Designing an antibody Fv against an Aeromonas helix-turn-helix regulator

The target was a helix-turn-helix transcriptional regulator from Aeromonas, or possibly one domain of it. The structures were models, so every effect on binding described here is a prediction rather than a measurement.

Target sequence: MNQNKPVLITEKQVVELTAVSRSTLRRWIKDPRVKFPSFVKIGPNSIRWKIDEVLSFIERQAEGVR

Starting Fv: VH: EVQLLESGGGLVQPGGSLRLSCAASGLTSDREAETWVRQAPGKGLEWVSGILPLLDLTYYADSVKGRFTISRDNSKNTLYLQMNSLRAEDTAVYYCAKGKGLRGVLAYWGQGTLVTVSS VL: DIQMTQSPSSLSASVGDRVTITCRSSQGIDNFLAWYQQKPEKAPQSLIYAASNLASGVPSRFSGSGSGTDFTLTISNLQPEDFATYYCQQSYRLLVTFGGGTKVEIK

Backbone model:
């Protein structure tokens, strides 16, 4: 059995993936009604997101736009 | 429509190296994952490696991590797999495949290229 | 990794039969499940995505169902061109995994 760590991406990569402005992303992070995925800390000044959670968020948004 | 064509397979000794290529033609997007999937003789499909070009993000199965490197040349619309420190268990037909969308089905597949690692 | 378990590993059937193949994931994957068909000496081809949607050009005798952890592929009115190996694949994670395959053979 082999345990893979989650694939982690930077804020810049999240911006590229979601295609929203950095300011919109930061608003989403602070607004609990959006339910944007939580970041993880990998160091004192370093945060990342689990890509699979960001992808799931994007897919939920696409379904809502229908 | 996307067409994929692999090349670079062959016979190599254990510990050797090969570089596989996958030339793509047709409409492609940097928002779609590009992958290598292999199939050992008489066995099932095994995912090997992927790249998400939008993010310049590469990722690997544990079985090849540290030995294989996926990359692409955007100007040639070509995906590569550099395989180093080859082992007998790497013997397989290697397919390149391209997803549709950010996460999803591998909609397009190449014909495969055979890699044989044998003394 | 998310493990995908297919059953049966092989089956024999006649033209006109209805066959059912199952795929089980080791954890919930919602409907992020794809099916592929692979004929001998050929690359796999996409058959079903999102558990139940037919890929372009796939005949309506193929259907998929399920969500969560338990999924099925059904082939009604089996045709000569349907004798092949079928694989499921989770697309829930960026790191995809395949089931072990189900070989459908002519009786």
């Amino acid at each position: 059995m082999n345990q893979n760590k989650p694939v982690l991406i930077t804020e810049k990569q999240v911006v590229e993936l979601t295609a929203v402005s950095r300011s919109t992303l930061r608003r989403w992070i602070k607004d609990p009604r959006v339910k944007f995925p939580s970041f993880v800390k990998i160091g004192p000044n370093s945060i990342r997101w689990k890509i699979d959670e960001v992808l799931s968020f994007i897919e939920r948004q696409a379904e809502g736009v229908r | 429509e996307v067409q994929l064509l692999e090349s670079g397979g062959g016979l190599v000794q254990p510990g050797g190296s090969l570089r596989l290529s996958c030339a793509a033609s047709g409409l492609t997007s940097d928002r779609e994952a590009e992958t290598w999937v292999r199939q050992a003789p008489g066995k099932g499909l095994e995912w090997v490696s992927g790249i998400l070009p939008l993010l310049d993000l590469t990722y690997y199965a544990d079985s090849v991590k540290g030995r294989f490197t996926i990359s692409r040349d955007n100007s040639k619309n070509t995906l590569y797999l550099q395989m180093n420190s080859l082992r007998a268990e790497d013997t397989a037909v290697y397919y390149c495949a391209k997803g549709k969308g950010l996460r999803g089905v591998l909609a397009y597949w190449g014909q495969g290229t055979l890699v044989t690692v044998s003394s | 990794d998310i493990q995908m378990t297919q059953s049966p590993s092989s089956l024999s059937a006649s033209v006109g039969d209805r066959v059912t193949i199952t795929c089980r994931s080791s954890q919930g994957i919602d409907n992020f499940l794809a099916w592929y068909q692979q004929k001998p000496e050929k690359a796999p081809q996409s058959l079903i995505y999102a558990a139940s949607n037919l890929a372009s050009g796939v005949p309506s005798r193929f259907s998929g169902s399920g969500s969560g952890t338990d999924f099925t592929l059904t082939i009604s009115n089996l045709q000569p061109e349907d004798f092949a190996t079928y694989y499921c694949q989770q697309s829930y994670r960026l790191l995809v995994t395949f089931g072990g395959g189900t070989k459908v053979e002519i009786k």

The site comprised helical residues Q13, E16, L17, I51, D52, L55, S56 and E59, together with loop residues Q3, N4, V7 and I9. Target residues carry no prefix, while H: and L: mark the antibody's heavy and light chains, each numbered sequentially rather than by an antibody scheme. Each mutant was made from, and compared with, the best design so far, called the template.

1. The opening mutant was L:F32H + L:R93I. In CDR-L1, L:F32 had rested against E59, and in CDR-L3, L:R93 had lain against D52. The calculation favored the pair, which became the template. L:H32 only grazed E59, L:I93 kept the contact with D52, and H:R103 gained a salt bridge to D52. Removing one arginine may have freed that aspartate for another, and histidine may suit an acidic neighbor better than phenylalanine does, but neither substitution was tested alone.

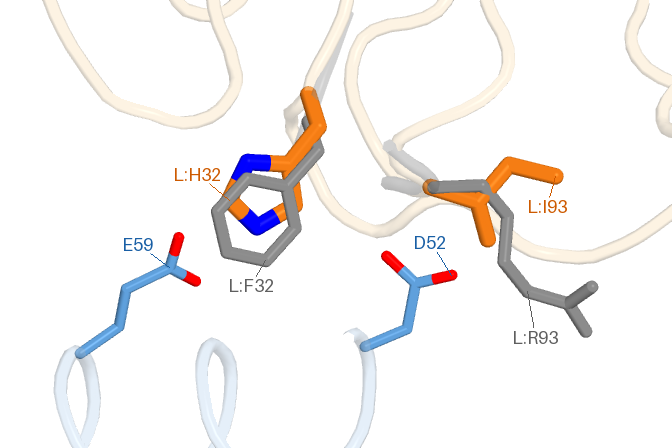
L:F32H and L:R93I beside target D52 and E59, with old side chains in gray, new ones in orange and target residues in blue. The close-ups each come from a single predicted structure, whose polar contacts are dashed; only those that persist from model to model count as bonds in the text.

2. Next came H:L102V + L:L94K. H:L102, in CDR-H3, had touched L55, while L:L94, in CDR-L3, had packed against V7 and I51 and made a backbone hydrogen bond to D52. This mutant was strongly disfavored by the calculation, and it could not be placed reliably on the target. Valine shortens a hydrophobic contact and lysine brings charge to a nonpolar patch, so either could have been responsible.

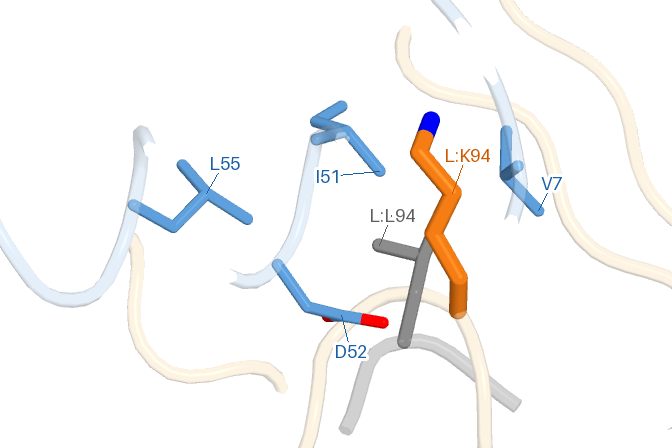
L:L94K near V7, I51, D52 and L55, with the mutant laid onto the template's pose.

3. H:R103N + L:Y92V changed both CDR3 loops. H:R103 had formed salt bridges with D52 and E59, hydrogen-bonded to S56 and the D52 backbone, and leaned on L55; L:Y92 had merely brushed D52. The calculation strongly disfavored the result and gave no trustworthy pose. Asparagine has neither arginine's reach nor its charge, making it the likelier cause, although the tyrosine was lost too.

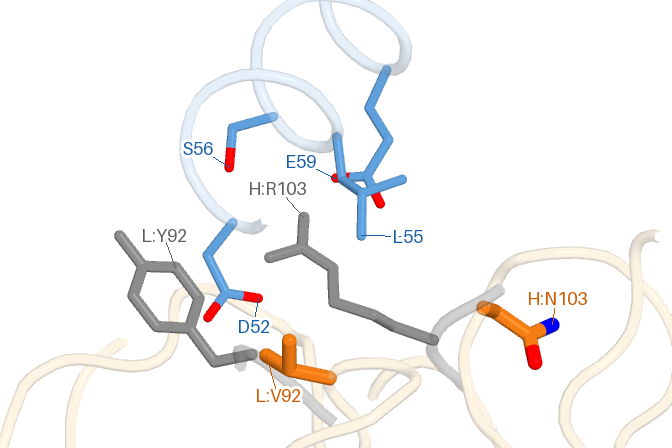
H:R103N and L:Y92V with D52, L55, S56 and E59, the mutant superimposed on the template's pose.

4. In CDR-H2, H:L54I + H:L57N replaced one leucine lying on L17 and another lying on V7 and I9. The combination was heavily disfavored, and its binding mode was uncertain. A polar amide is a poor partner for valine and isoleucine, though the altered branching at H:54 may also have mattered.

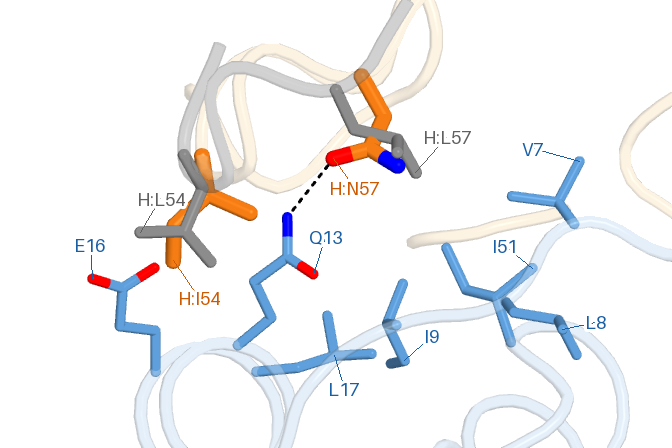
H:L54I and H:L57N among V7, L8, I9, Q13, E16, L17 and I51.

5. H:L57W changed only the leucine that covered V7 and I9. The calculation disfavored it by a wide margin, and no dependable pose emerged. Since tryptophan is also hydrophobic, this position probably required a particular size and shape as well as nonpolar character.

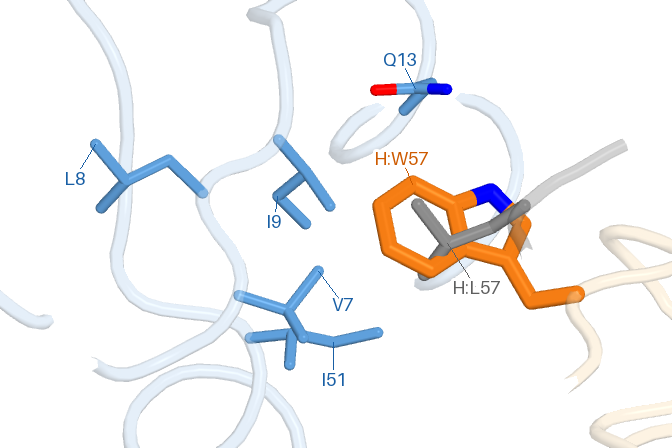
H:L57W beside V7, L8, I9, Q13 and I51.

6. H:L57P + L:L94Y altered both leucines that met V7, the heavy-chain one also touching I9 and the light-chain one I51 and D52. This pair was strongly disfavored, leaving the Fv without a convincing placement. Proline could have distorted CDR-H2, and tyrosine could have crowded the patch around I51; the two effects could not be separated.

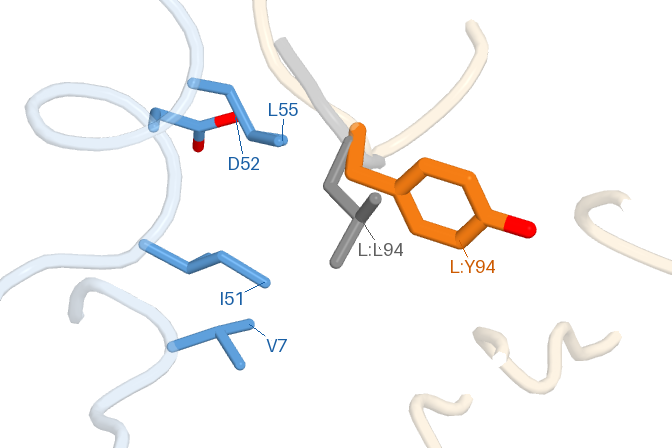
L:L94Y near V7, I51, D52 and L55, with the mutant overlaid on the template's pose.

7. L:L94I exchanged the leucine on V7 and I51, with its backbone hydrogen bond to D52, for its isomer. The calculation favored this substitution, and it was carried forward. Isoleucine kept the same contacts, so they did not explain the gain. Branching nearer the backbone may have improved the fit or steadied the loop.

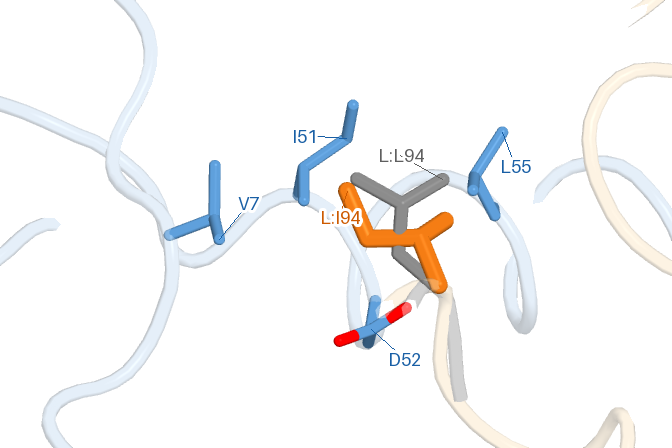
L:L94I with V7, I51, D52 and L55.

8. The following mutant was H:L55I + L:V96L. H:L55, in CDR-H2, had packed against Q13, E16 and L17, with a backbone hydrogen bond to Q13; L:V96, in CDR-L3, had no consistent partner on the target. The pair was favored and became the new template. H:I55 preserved the leucine's interactions, and L:L96 still made no stable contact. Subtler packing, at the interface or within the Fv, might account for the gain, but neither substitution could claim it alone.

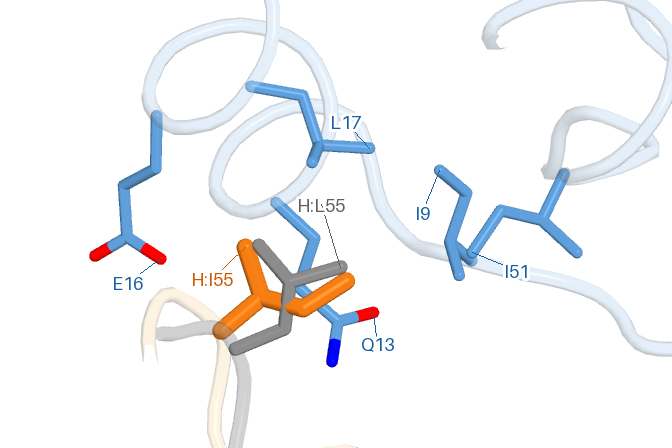
H:L55I with I9, Q13, E16, L17 and I51.

9. L:N53R + L:Y92H involved a CDR-L2 asparagine without lasting target contact and the tyrosine that skimmed D52. The calculation was essentially indifferent, so the template stayed. L:R53 found no steady partner, and L:H92 touched D52 just as lightly. Both positions seemed too peripheral for these changes to matter.

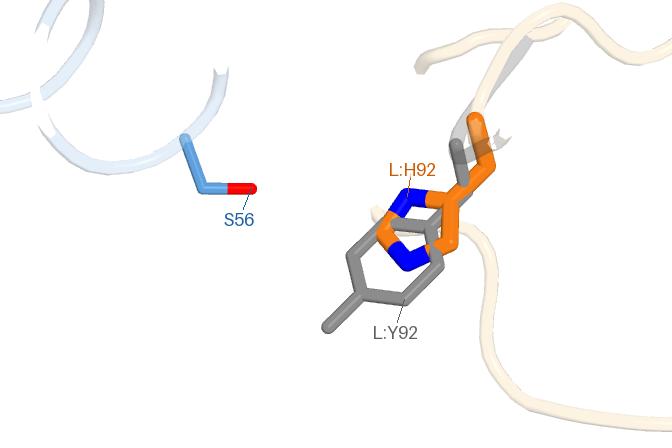
L:Y92H with target S56.

10. L:I93Y put an aromatic ring in place of the isoleucine lying against D52. It was neither favored nor disfavored, and was not retained. Tyrosine kept D52 and also reached Q3. The position apparently had room to spare, but extra contact near the target's N-terminus brought no predicted benefit.

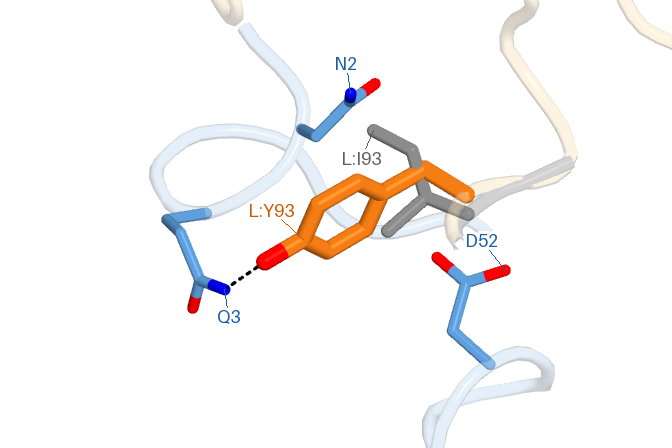
L:I93Y with N2, Q3 and D52.

11. H:L52Y + H:L102Y replaced a CDR-H2 leucine that only grazed L17 and I51, and the CDR-H3 leucine now packed against L17 and L55. The calculation disfavored this mutant. H:Y52 settled against I51, but H:Y102 made no stable target contact. The new packing probably failed to compensate for what was lost at H:102.

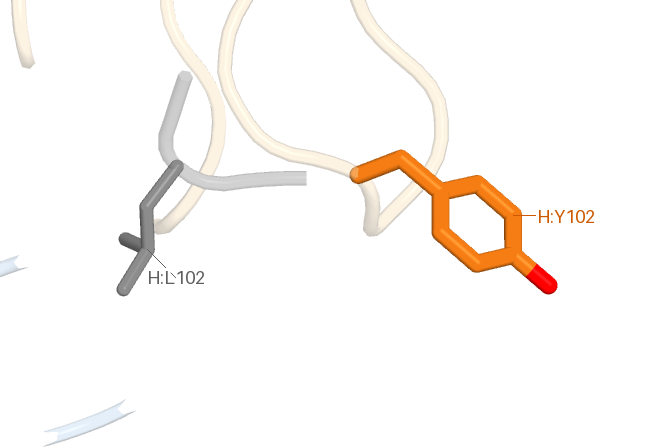
H:L102Y, with the template laid onto the mutant's pose and no target residue close enough to be drawn.

12. H:R103H changed only the arginine, which in this template bonded to S56 and the D52 backbone, lay on L55 and formed a salt bridge with E59. The substitution was strongly disfavored by the calculation. Histidine held no steady contact, and neighboring H:L102 lost L17. Like asparagine, histidine is shorter and largely uncharged, suggesting that this acidic stretch needed arginine's length and positive charge.

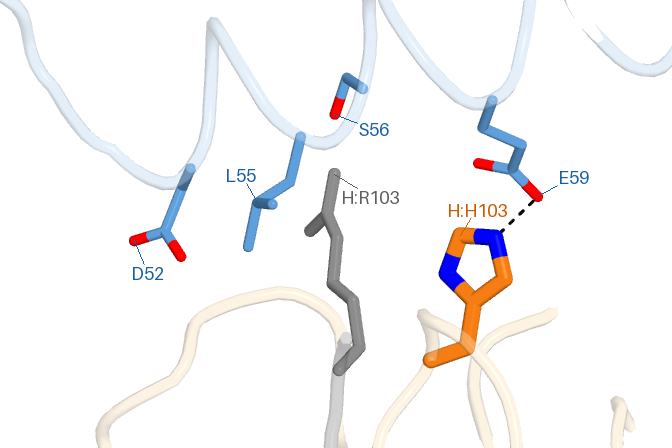
H:R103H with D52, L55, S56 and E59.

13. H:I55V + H:L57Y altered the isoleucine on Q13, E16 and L17 and the leucine on V7 and I9. The calculation came out heavily against it. H:V55 kept its packing partners but lost the backbone hydrogen bond to Q13, while H:Y57 retained V7 and I9 and added I51. Elsewhere, L:H32 lost a hydrogen bond it had by then formed with E59, and L:L95 lost V7. The larger ring, the smaller valine or both may have shifted the whole Fv.

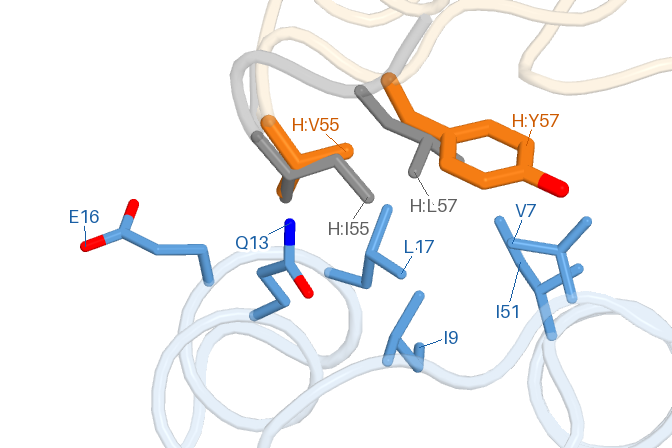
H:I55V and H:L57Y among V7, I9, Q13, E16, L17 and I51.

14. H:R31G + H:I55V removed the CDR-H1 arginine that hydrogen-bonded to the L17 backbone and trimmed the isoleucine on Q13, E16 and L17. This mutant was strongly disfavored, with no credible pose. Glycine could have forfeited that bond and loosened the loop. Valine at H:55 had now appeared in two disfavored mutants, but never by itself, so its share remained uncertain.

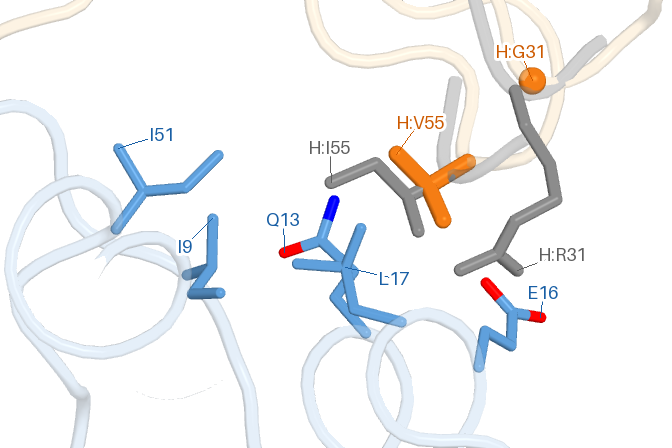
H:I55V near I9, Q13, E16, L17 and I51, with the mutant laid onto the template's pose.

15. H:L52F + H:L57I replaced the leucine that brushed L17 and I51 and the one that spanned V7 and I9. The calculation disfavored the pair. H:F52 packed against L17 and L55, but H:L102 lost L17, H:I57 touched only V7, and L:L95 lost V7. The ring may have competed with H:L102, while isoleucine seemed unable to match leucine's reach.

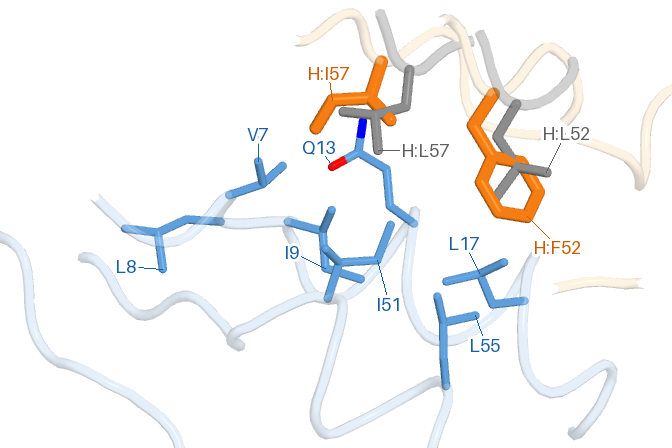
H:L52F and H:L57I among V7, L8, I9, Q13, L17, I51 and L55.

The best design overall was mutant 8, carrying H:L55I + L:F32H + L:R93I + L:L94I + L:V96L. The calculation strongly favored it over the starting Fv, although its predicted interface was only moderately confident.

Final Fv: VH: EVQLLESGGGLVQPGGSLRLSCAASGLTSDREAETWVRQAPGKGLEWVSGILPLIDLTYYADSVKGRFTISRDNSKNTLYLQMNSLRAEDTAVYYCAKGKGLRGVLAYWGQGTLVTVSS VL: DIQMTQSPSSLSASVGDRVTITCRSSQGIDNHLAWYQQKPEKAPQSLIYAASNLASGVPSRFSGSGSGTDFTLTISNLQPEDFATYYCQQSYIILLTFGGGTKVEIK

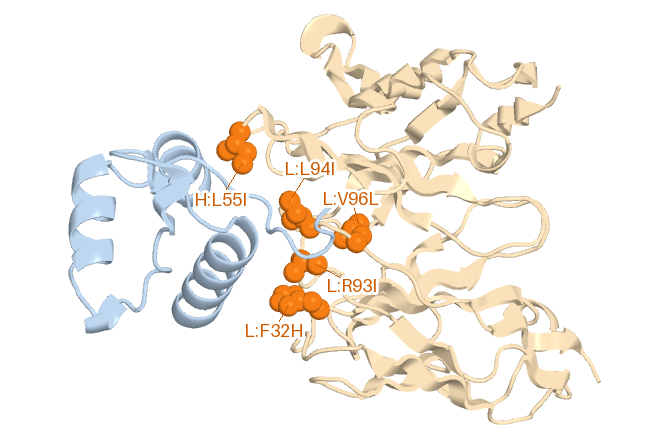
The final complex, with the target in pale blue, the Fv in pale orange and side chains that differ from the start as orange spheres.

For this target, the predictions favored medium-sized aliphatic side chains over the hydrophobic surface: leucine at H:57 on V7 and I9, leucine at H:102 on L17 and L55, and isoleucine at L:94 on V7 and I51. The best model also placed H:L54 on L17, H:I55 on Q13, E16 and L17, and L:L95 on V7, with backbone hydrogen bonds from H:55 to Q13 and L:94 to D52. The clearest polar preference was arginine at H:103, spanning D52, S56 and E59. H:R31 and L:H32 added hydrogen bonds to the L17 backbone and E59, though their separate value was untested, while L:53, L:92 and L:93 tolerated some change.

The predictions argued against shortening H:R103 and against replacing H:L57, where even isoleucine appeared in a disfavored pair. Mutants that brought aromatic rings or polar groups into the hydrophobic center, or trimmed its side chains to valine, were also disfavored, though mostly in combinations. Preserving the close aliphatic fit was favored over simply adding contacts.